Engineer: The target is 30S ribosomal protein S6 from Treponema pectinovorum: MRKYELMTIFPIEEDKFKTASDAVRAVLAKFGATVDKEESYGDRDLTYVINKNKRGRFLLLTVSANPAKISEIETQLKLTNNLLKWLFVKIEDEKNN

The starting nanobody is: QVQLQESGGGLVQAGGSLKLSCTASGLTLENDAMGWFRQIARKKREFVASIIFLGLIKNYLDSVKGRFIISRDDAKNTLYLQMNSLKPEDTAVYYCAAKRGLRLRPDSDDFSYWGQGTQVTVSS

Folding the sequences together gives this model.
């Protein structure tokens, strides 16, 4: 299990945000990943329009996941409705700091 | 190995403009966080601006907001700081900085990689 940061962007409408963020968590759980921390980066204007959204809700998740499963998780995230954009970044183990 | 190289500093009159550049190697800008800090004399390096997440999140020190613009060119692996409406209090050594990951704090202790700095001097 390795630690990752997963930045996600959702629509700012509350029903769309809740449905899509719950779907992201379900995808993570399906592949044995856990959300260790969640940080809101708020609602922000987008540099370009994504799926008719001029603004987005940014949510940073700290995730523990099996590196062998990341590709499968990403495949499912591509299919997730109202997930406007996402990016996984591997981070160092906290004890190395 | 990570290397950062700043350029574009110099002497400018108040109200003028400068554009700083930082060329990075050993980093991929789209996956890592970068920013600009500045240092006056022996004081702690002060956060100026940062950019993360494919350029979608930009942050600024309140006193430079509206005057400074952070941007990047991923093809050249280069970070920029456009500095407009410069004031004498903007005089400092400007440093390019980077860290791995997307979490950002406006604190120099959070950044692992640093350039050598470029002097900006704003005369009245």
């Amino acid at each position: 299990m390795r630690k990752y940061e997963l930045m996600t962007i959702f629509p700012i409408e509350e029903d769309k945000f809740k449905t899509a963020s719950d779907a992201v968590r379900a995808v993570l759980a399906k592949f044995g990943a856990t959300v260790d921390k969640e940080e809101s980066y708020g609602d922000r204007d987008l540099t370009y329009v994504i799926n008719k959204n001029k603004r987005g809700r940014f949510l940073l998740l700290t995730v523990s996941a099996n590196p062998a499963k990341i590709s499968e998780i990403e495949t499912q995230l591509k299919l997730t409705n109202n997930l406007l954009k996402w990016l996984f970044v591997k981070i160092e183990d906290e004890k190395n700091n | 190995q990570v290397q950062l190289q700043e350029s574009g500093g110099g002497l400018v009159q108040a109200g003028g403009s400068l554009k700083l550049s930082c060329t990075a190697s050993g980093l991929t800008l789209e996956n890592d966080a970068m920013g600009w800090f500045r240092q006056i004399a022996r004081k702690k390096r002060e956060f100026v601006a940062s950019i993360i997440f494919l350029g979608l999140i930009k942050n600024y020190l309140d006193s430079v907001k509206g005057r400074f613009i952070i941007s990047r060119d991923d093809a050249k692996n280069t970070l920029y700081l456009q500095m407009n409406s410069l004031k004498p209090e903007d005089t400092a050594v400007y440093y390019c900085a980077a860290k791995r990951g997307l979490r950002l704090r406006p604190d120099s202790d959070d950044f692992s990689y640093w350039g050598q700095g470029t002097q900006v001097t704003v005369s009245s």

Analyst: Every structure and outcome here is computed; none is measured.

Engineer: Numbering sequentially along each chain, take N31Y in the binder's CDR1. The starting design has no reliable pose, so N31's contacts are unknown. Does the binder become less sticky?

Analyst: No, it is predicted to become stickier, and this design becomes the reference. Y31 makes no consistent target contact, so its contacts don't explain the gain.

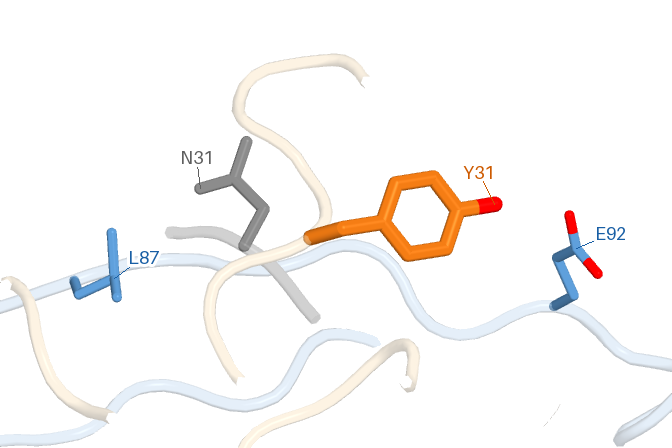
N31Y beside target L87 and E92, with the old side chain gray, the new one orange and target residues blue. These views use one predicted model apiece and draw its polar contacts as dashes; the description keeps to bonds found in a majority of the models.

Engineer: S112 in CDR3 has no regular partner on the target. Does S112L lose or gain affinity?

Analyst: It loses predicted affinity, and the binder can no longer be placed reliably. No lost S112 contact accounts for that.

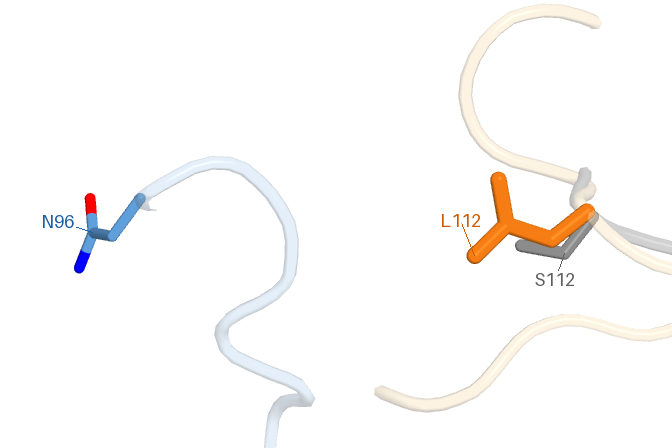
S112L with target N96.

Engineer: CDR3's L102 makes a backbone hydrogen bond to target E5 and rests against E5, M7, L60, L87 and V89. Does L102T outperform the reference?

Analyst: No, it is predicted to underperform. Threonine keeps the backbone bond and M7 and adds a hydrogen bond to E5, but loses L60, L87 and V89. A small polar side chain probably covers these hydrophobic strand residues poorly.

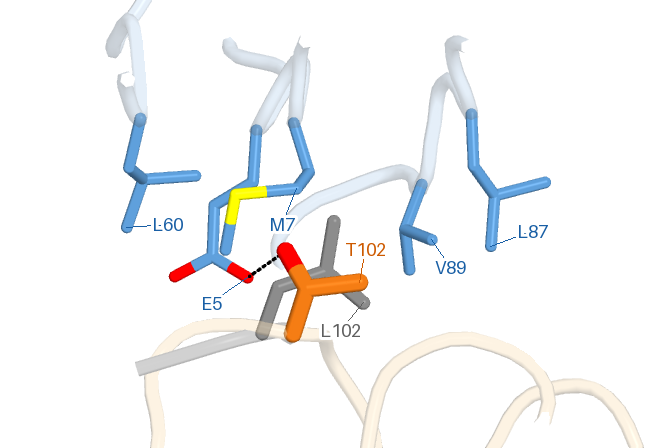
L102T with target E5, M7, L60, L87 and V89.

Engineer: CDR2's L54 touches target K85 and makes a backbone hydrogen bond to Y48; binder S112 has no steady partner. True or false: L54V with S112P would beat the reference.

Analyst: False, it is expected to bind less well. Neither new residue holds a contact, and the pose shifts, moving binder L56 from target I50 to F58. Valine's shorter reach or proline's rigid backbone could be responsible.

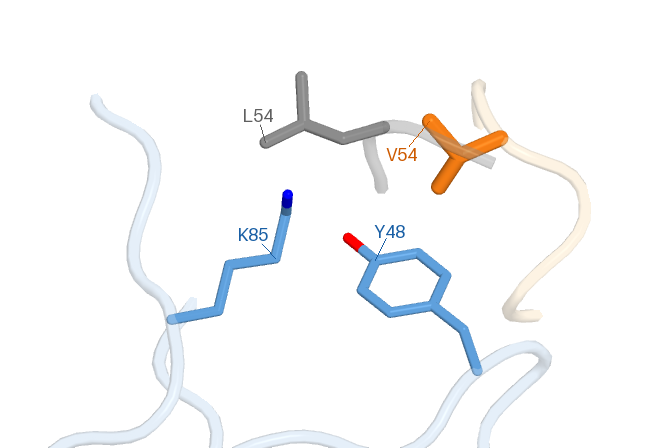
L54V with target Y48 and K85.

Engineer: F53 in CDR2 lies against target M7, Y41 and F58. Predict the consequence of F53E.

Analyst: Probably weaker engagement. The binder shifts, and E53 touches target L87 instead. A charged carboxylate is likely a poor substitute for a ring among methionine and aromatic side chains.

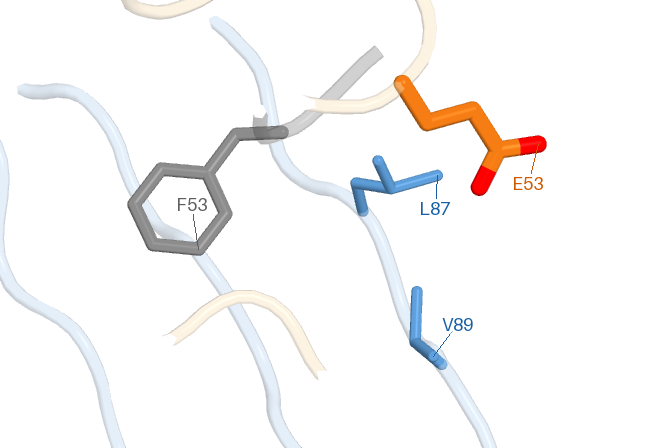
F53E with target L87 and V89, the old binder laid onto the new pose.

Engineer: Binder L102 covers the patch around target M7 and L87. Its neighbour R103 forms a salt bridge with target E39, touches L60 and sits near the like-charged K37. What is expected of L102I with R103G?

Analyst: Probably diminished binding, with no dependable pose. Glycine cannot form the salt bridge and may loosen the loop, while isoleucine branches closer to the backbone than leucine. Their effects can't be separated.

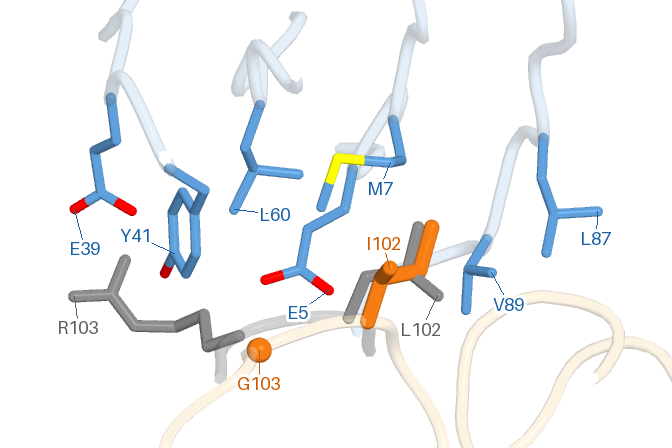
L102I and R103G with target E5, M7, E39, Y41, L60, L87 and V89.

Engineer: L102Y replaces that same leucine, which touches target E5, M7, L60, L87 and V89. Does the binder become less sticky?

Analyst: Yes, less sticky in the prediction. Tyrosine touches all five, but a side-chain hydrogen bond to E5's backbone replaces the bond from the binder's backbone. Taken with threonine, this suggests that leucine's size and shape matter.

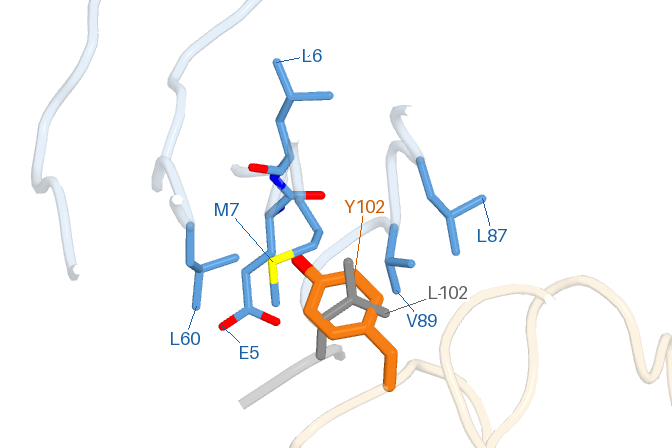
L102Y with target E5, L6, M7, L60, L87 and V89.

Engineer: CDR1's D32 sits against target L87. Does D32Y lose or gain affinity?

Analyst: It gains predicted affinity and joins N31Y in the reference. Y32 has no lasting contact, but the pose changes: binder Y31 and R100 reach target V89, and binder I57 reaches Y41, while contacts with the target's L46, T47 and Y48 are lost. Removing a charge beside hydrophobic L87 may favor this arrangement.

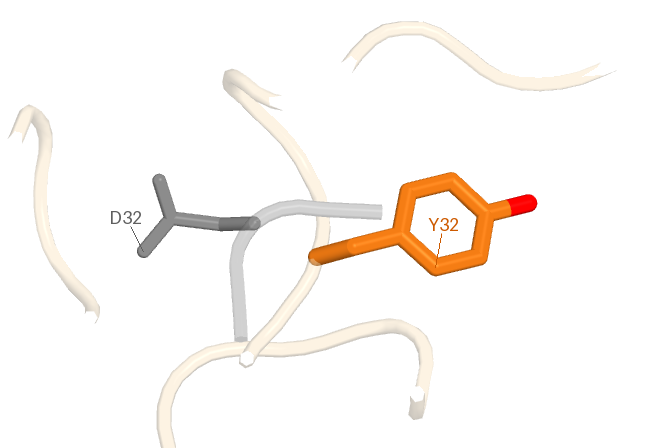
D32Y, the old binder laid onto the new pose, with no target residue close enough to draw.

Engineer: N59 in CDR2 only grazes target R44. Does N59K outperform the new reference?

Analyst: No, predicted binding is on par, so N59 stays. Lysine finds no stable partner, although binder I52 gains target Y41. Position 59 seems peripheral.

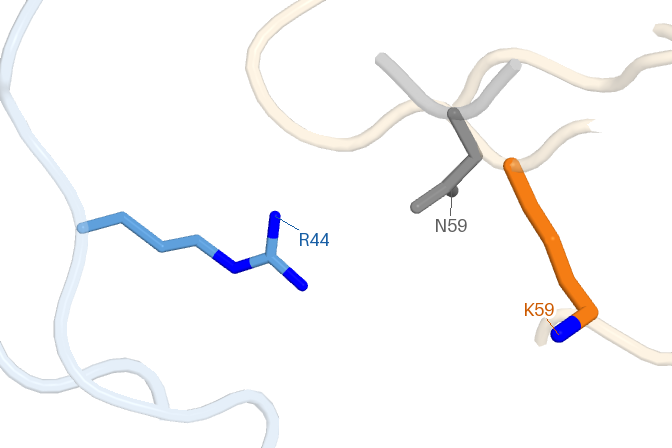
N59K with target R44.

Engineer: CDR1's E30 brushes target L87, and CDR2's L56 touches target F58 and K85. True or false: E30R with L56F would beat the reference.

Analyst: True, it is predicted to bind better, and both mutations are carried forward. R30 settles against L87. F56 keeps leucine's partners and adds target I9 and loop residues L46, Y48 and I50. The larger ring plausibly fills a hydrophobic space between strands and loop, but neither mutation is tested alone.

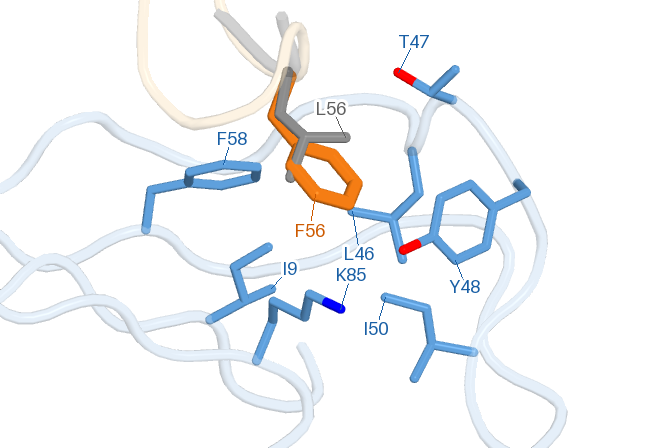
L56F with target I9, L46, T47, Y48, I50, F58 and K85.

Engineer: Binder F53 now nestles among target M7, I9, F58, K85, W86 and L87. Predict the consequence of F53K.

Analyst: Probably far weaker engagement. Lysine holds none of those contacts, and binder F56 loses target L46, Y48 and I50. With either charge disfavored here, the site appears to need a hydrophobic ring, which may also position F56.

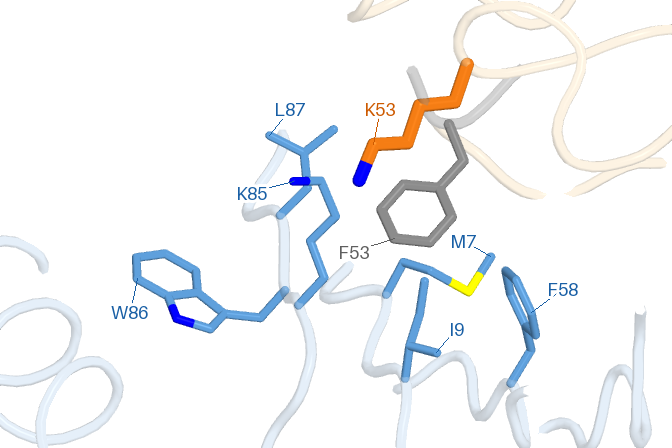
F53K with target M7, I9, F58, K85, W86 and L87.

Engineer: The binder's K58, in CDR2, makes no sustained target contact. What is the expected outcome of K58T?

Analyst: Probably unchanged binding, and the reference keeps K58. Threonine makes none either, which likely explains the tie.

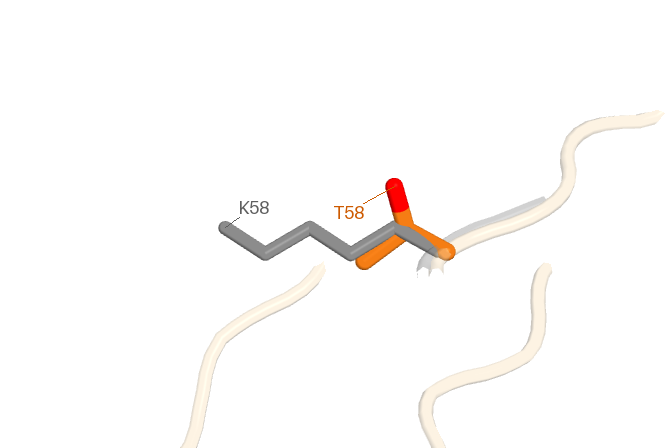
K58T, with no target residue close enough to draw.

Engineer: Binder Y31 touches target V89. Binder R103 now forms salt bridges with target E5 and E39, hydrogen-bonds to T62, touches L60 and makes a backbone bond to E5. Does Y31F with R103L make the binder less sticky?

Analyst: Yes, it is modelled as less sticky. F31 keeps V89 and adds target L87. L103 retains L60 and the backbone bond but loses both salt bridges and T62. Those polar losses are the likelier cause, though Y31F may contribute.

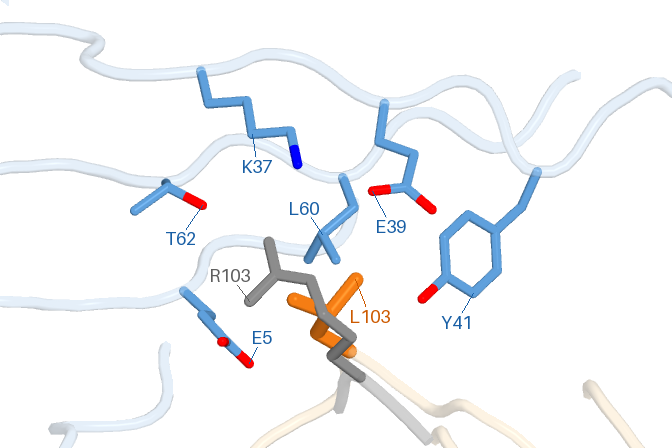
R103L with target E5, K37, E39, Y41, L60 and T62.

Engineer: F53V with R103K changes the binder's ring beside target M7, I9 and F58, and its arginine bridging E5 and E39. Does affinity fall or rise?

Analyst: Predicted affinity falls sharply. V53 reaches only M7 and F58. K103 keeps the E39 salt bridge but loses the one to E5, along with the hydrogen bonds to E5 and T62. Hydrophobicity and charge are preserved, so size and geometry probably matter at one or both positions.

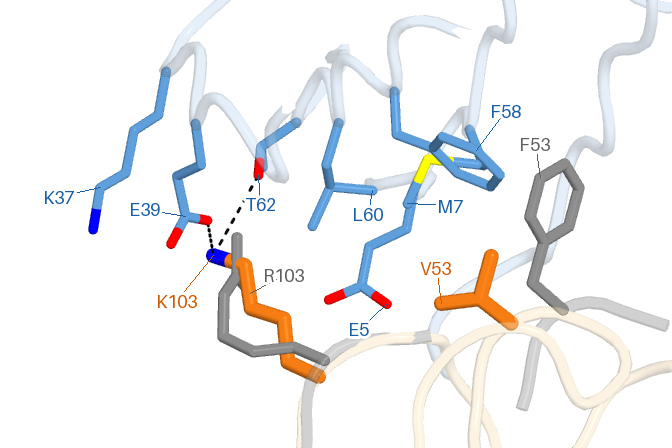
F53V and R103K with target E5, M7, K37, E39, F58, L60 and T62.

Engineer: CDR3's P106 has no persistent target contact. Does P106T outperform the reference?

Analyst: Yes, it is predicted to, and it becomes the reference. T106 has no steady contact either, but binder L104 gains a backbone hydrogen bond to target Y41, binder I52 meets Y41, and binder L102 trades packing against E5 for L87. Removing proline's constraint may let CDR3 settle better.

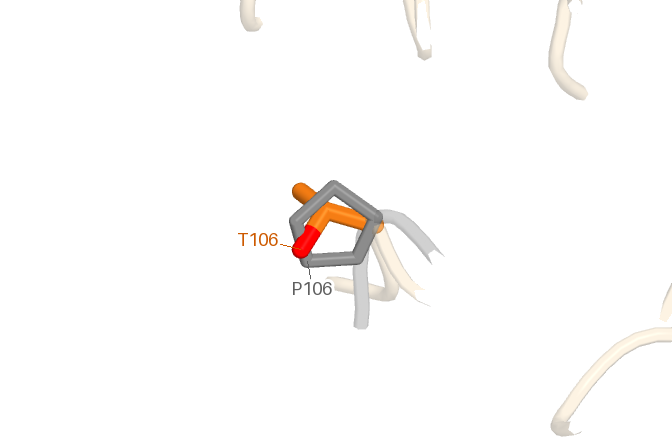
P106T, with no target residue close enough to draw.

Engineer: G101 in CDR3 lightly touches target E5, V89 and I91. True or false: G101R would beat the reference.

Analyst: False, it is expected to underperform. Arginine forms a salt bridge with E5 and leans on I91, but binder I52 loses target Y41 and binder F53 loses W86. Its bulk may disturb the surrounding fit more than the salt bridge repays.

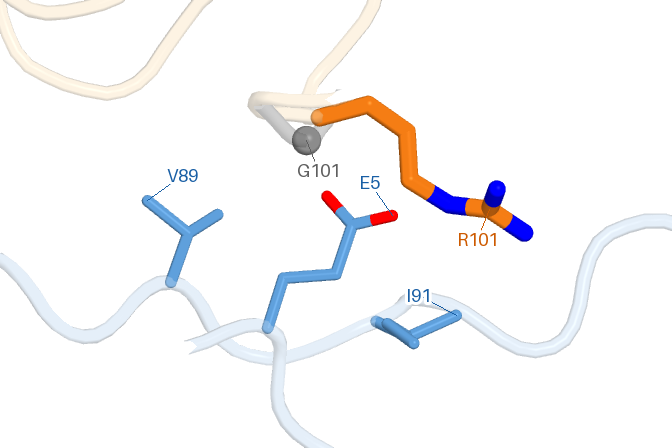
G101R with target E5, V89 and I91.

Engineer: Which design is best overall?

Analyst: The one carrying E30R, N31Y, D32Y, L56F and P106T, which has a confidently modelled interface and is predicted to bind far better than the start: QVQLQESGGGLVQAGGSLKLSCTASGLTLRYYAMGWFRQIARKKREFVASIIFLGFIKNYLDSVKGRFIISRDDAKNTLYLQMNSLKPEDTAVYYCAAKRGLRLRTDSDDFSYWGQGTQVTVSS

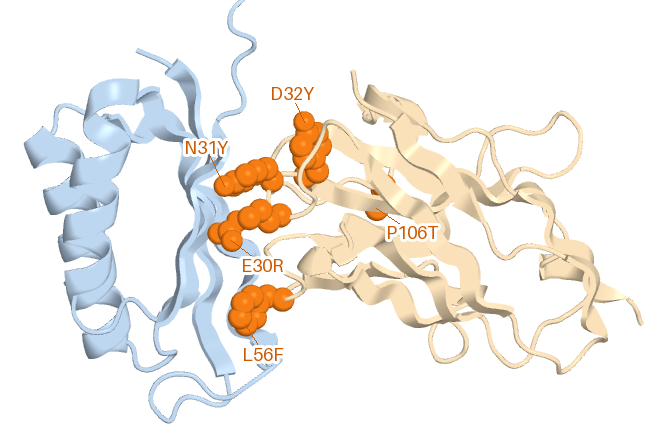
The final complex, with the target pale blue, the binder pale orange and side chains that differ from the start as orange spheres.

Engineer: What does this target want from a binder?

Analyst: The predictions favor hydrophobic cover for its strands. In CDR2, that means phenylalanine at 53 against target M7, I9, F58 and L87, and another at 56 reaching the target loop from L46 to I50. In CDR3, they favor leucine at 102 over target M7, L87 and V89, and arginine at 103 pairing with E5 and E39. The evidence for 56 and 103 comes only from paired mutations.

Around that core, binder R30 and L54 meet target L87, binder Y31 and R100 meet V89, and binder I52, I57 and L104 meet Y41. Tyrosine at 32 and threonine at 106 seem to help indirectly.

The predictions disfavor a charge at binder position 53, threonine or tyrosine at 102, arginine in place of G101, and leucine at 112. An added hydrogen bond or salt bridge appears to be a poor trade when it costs existing packing.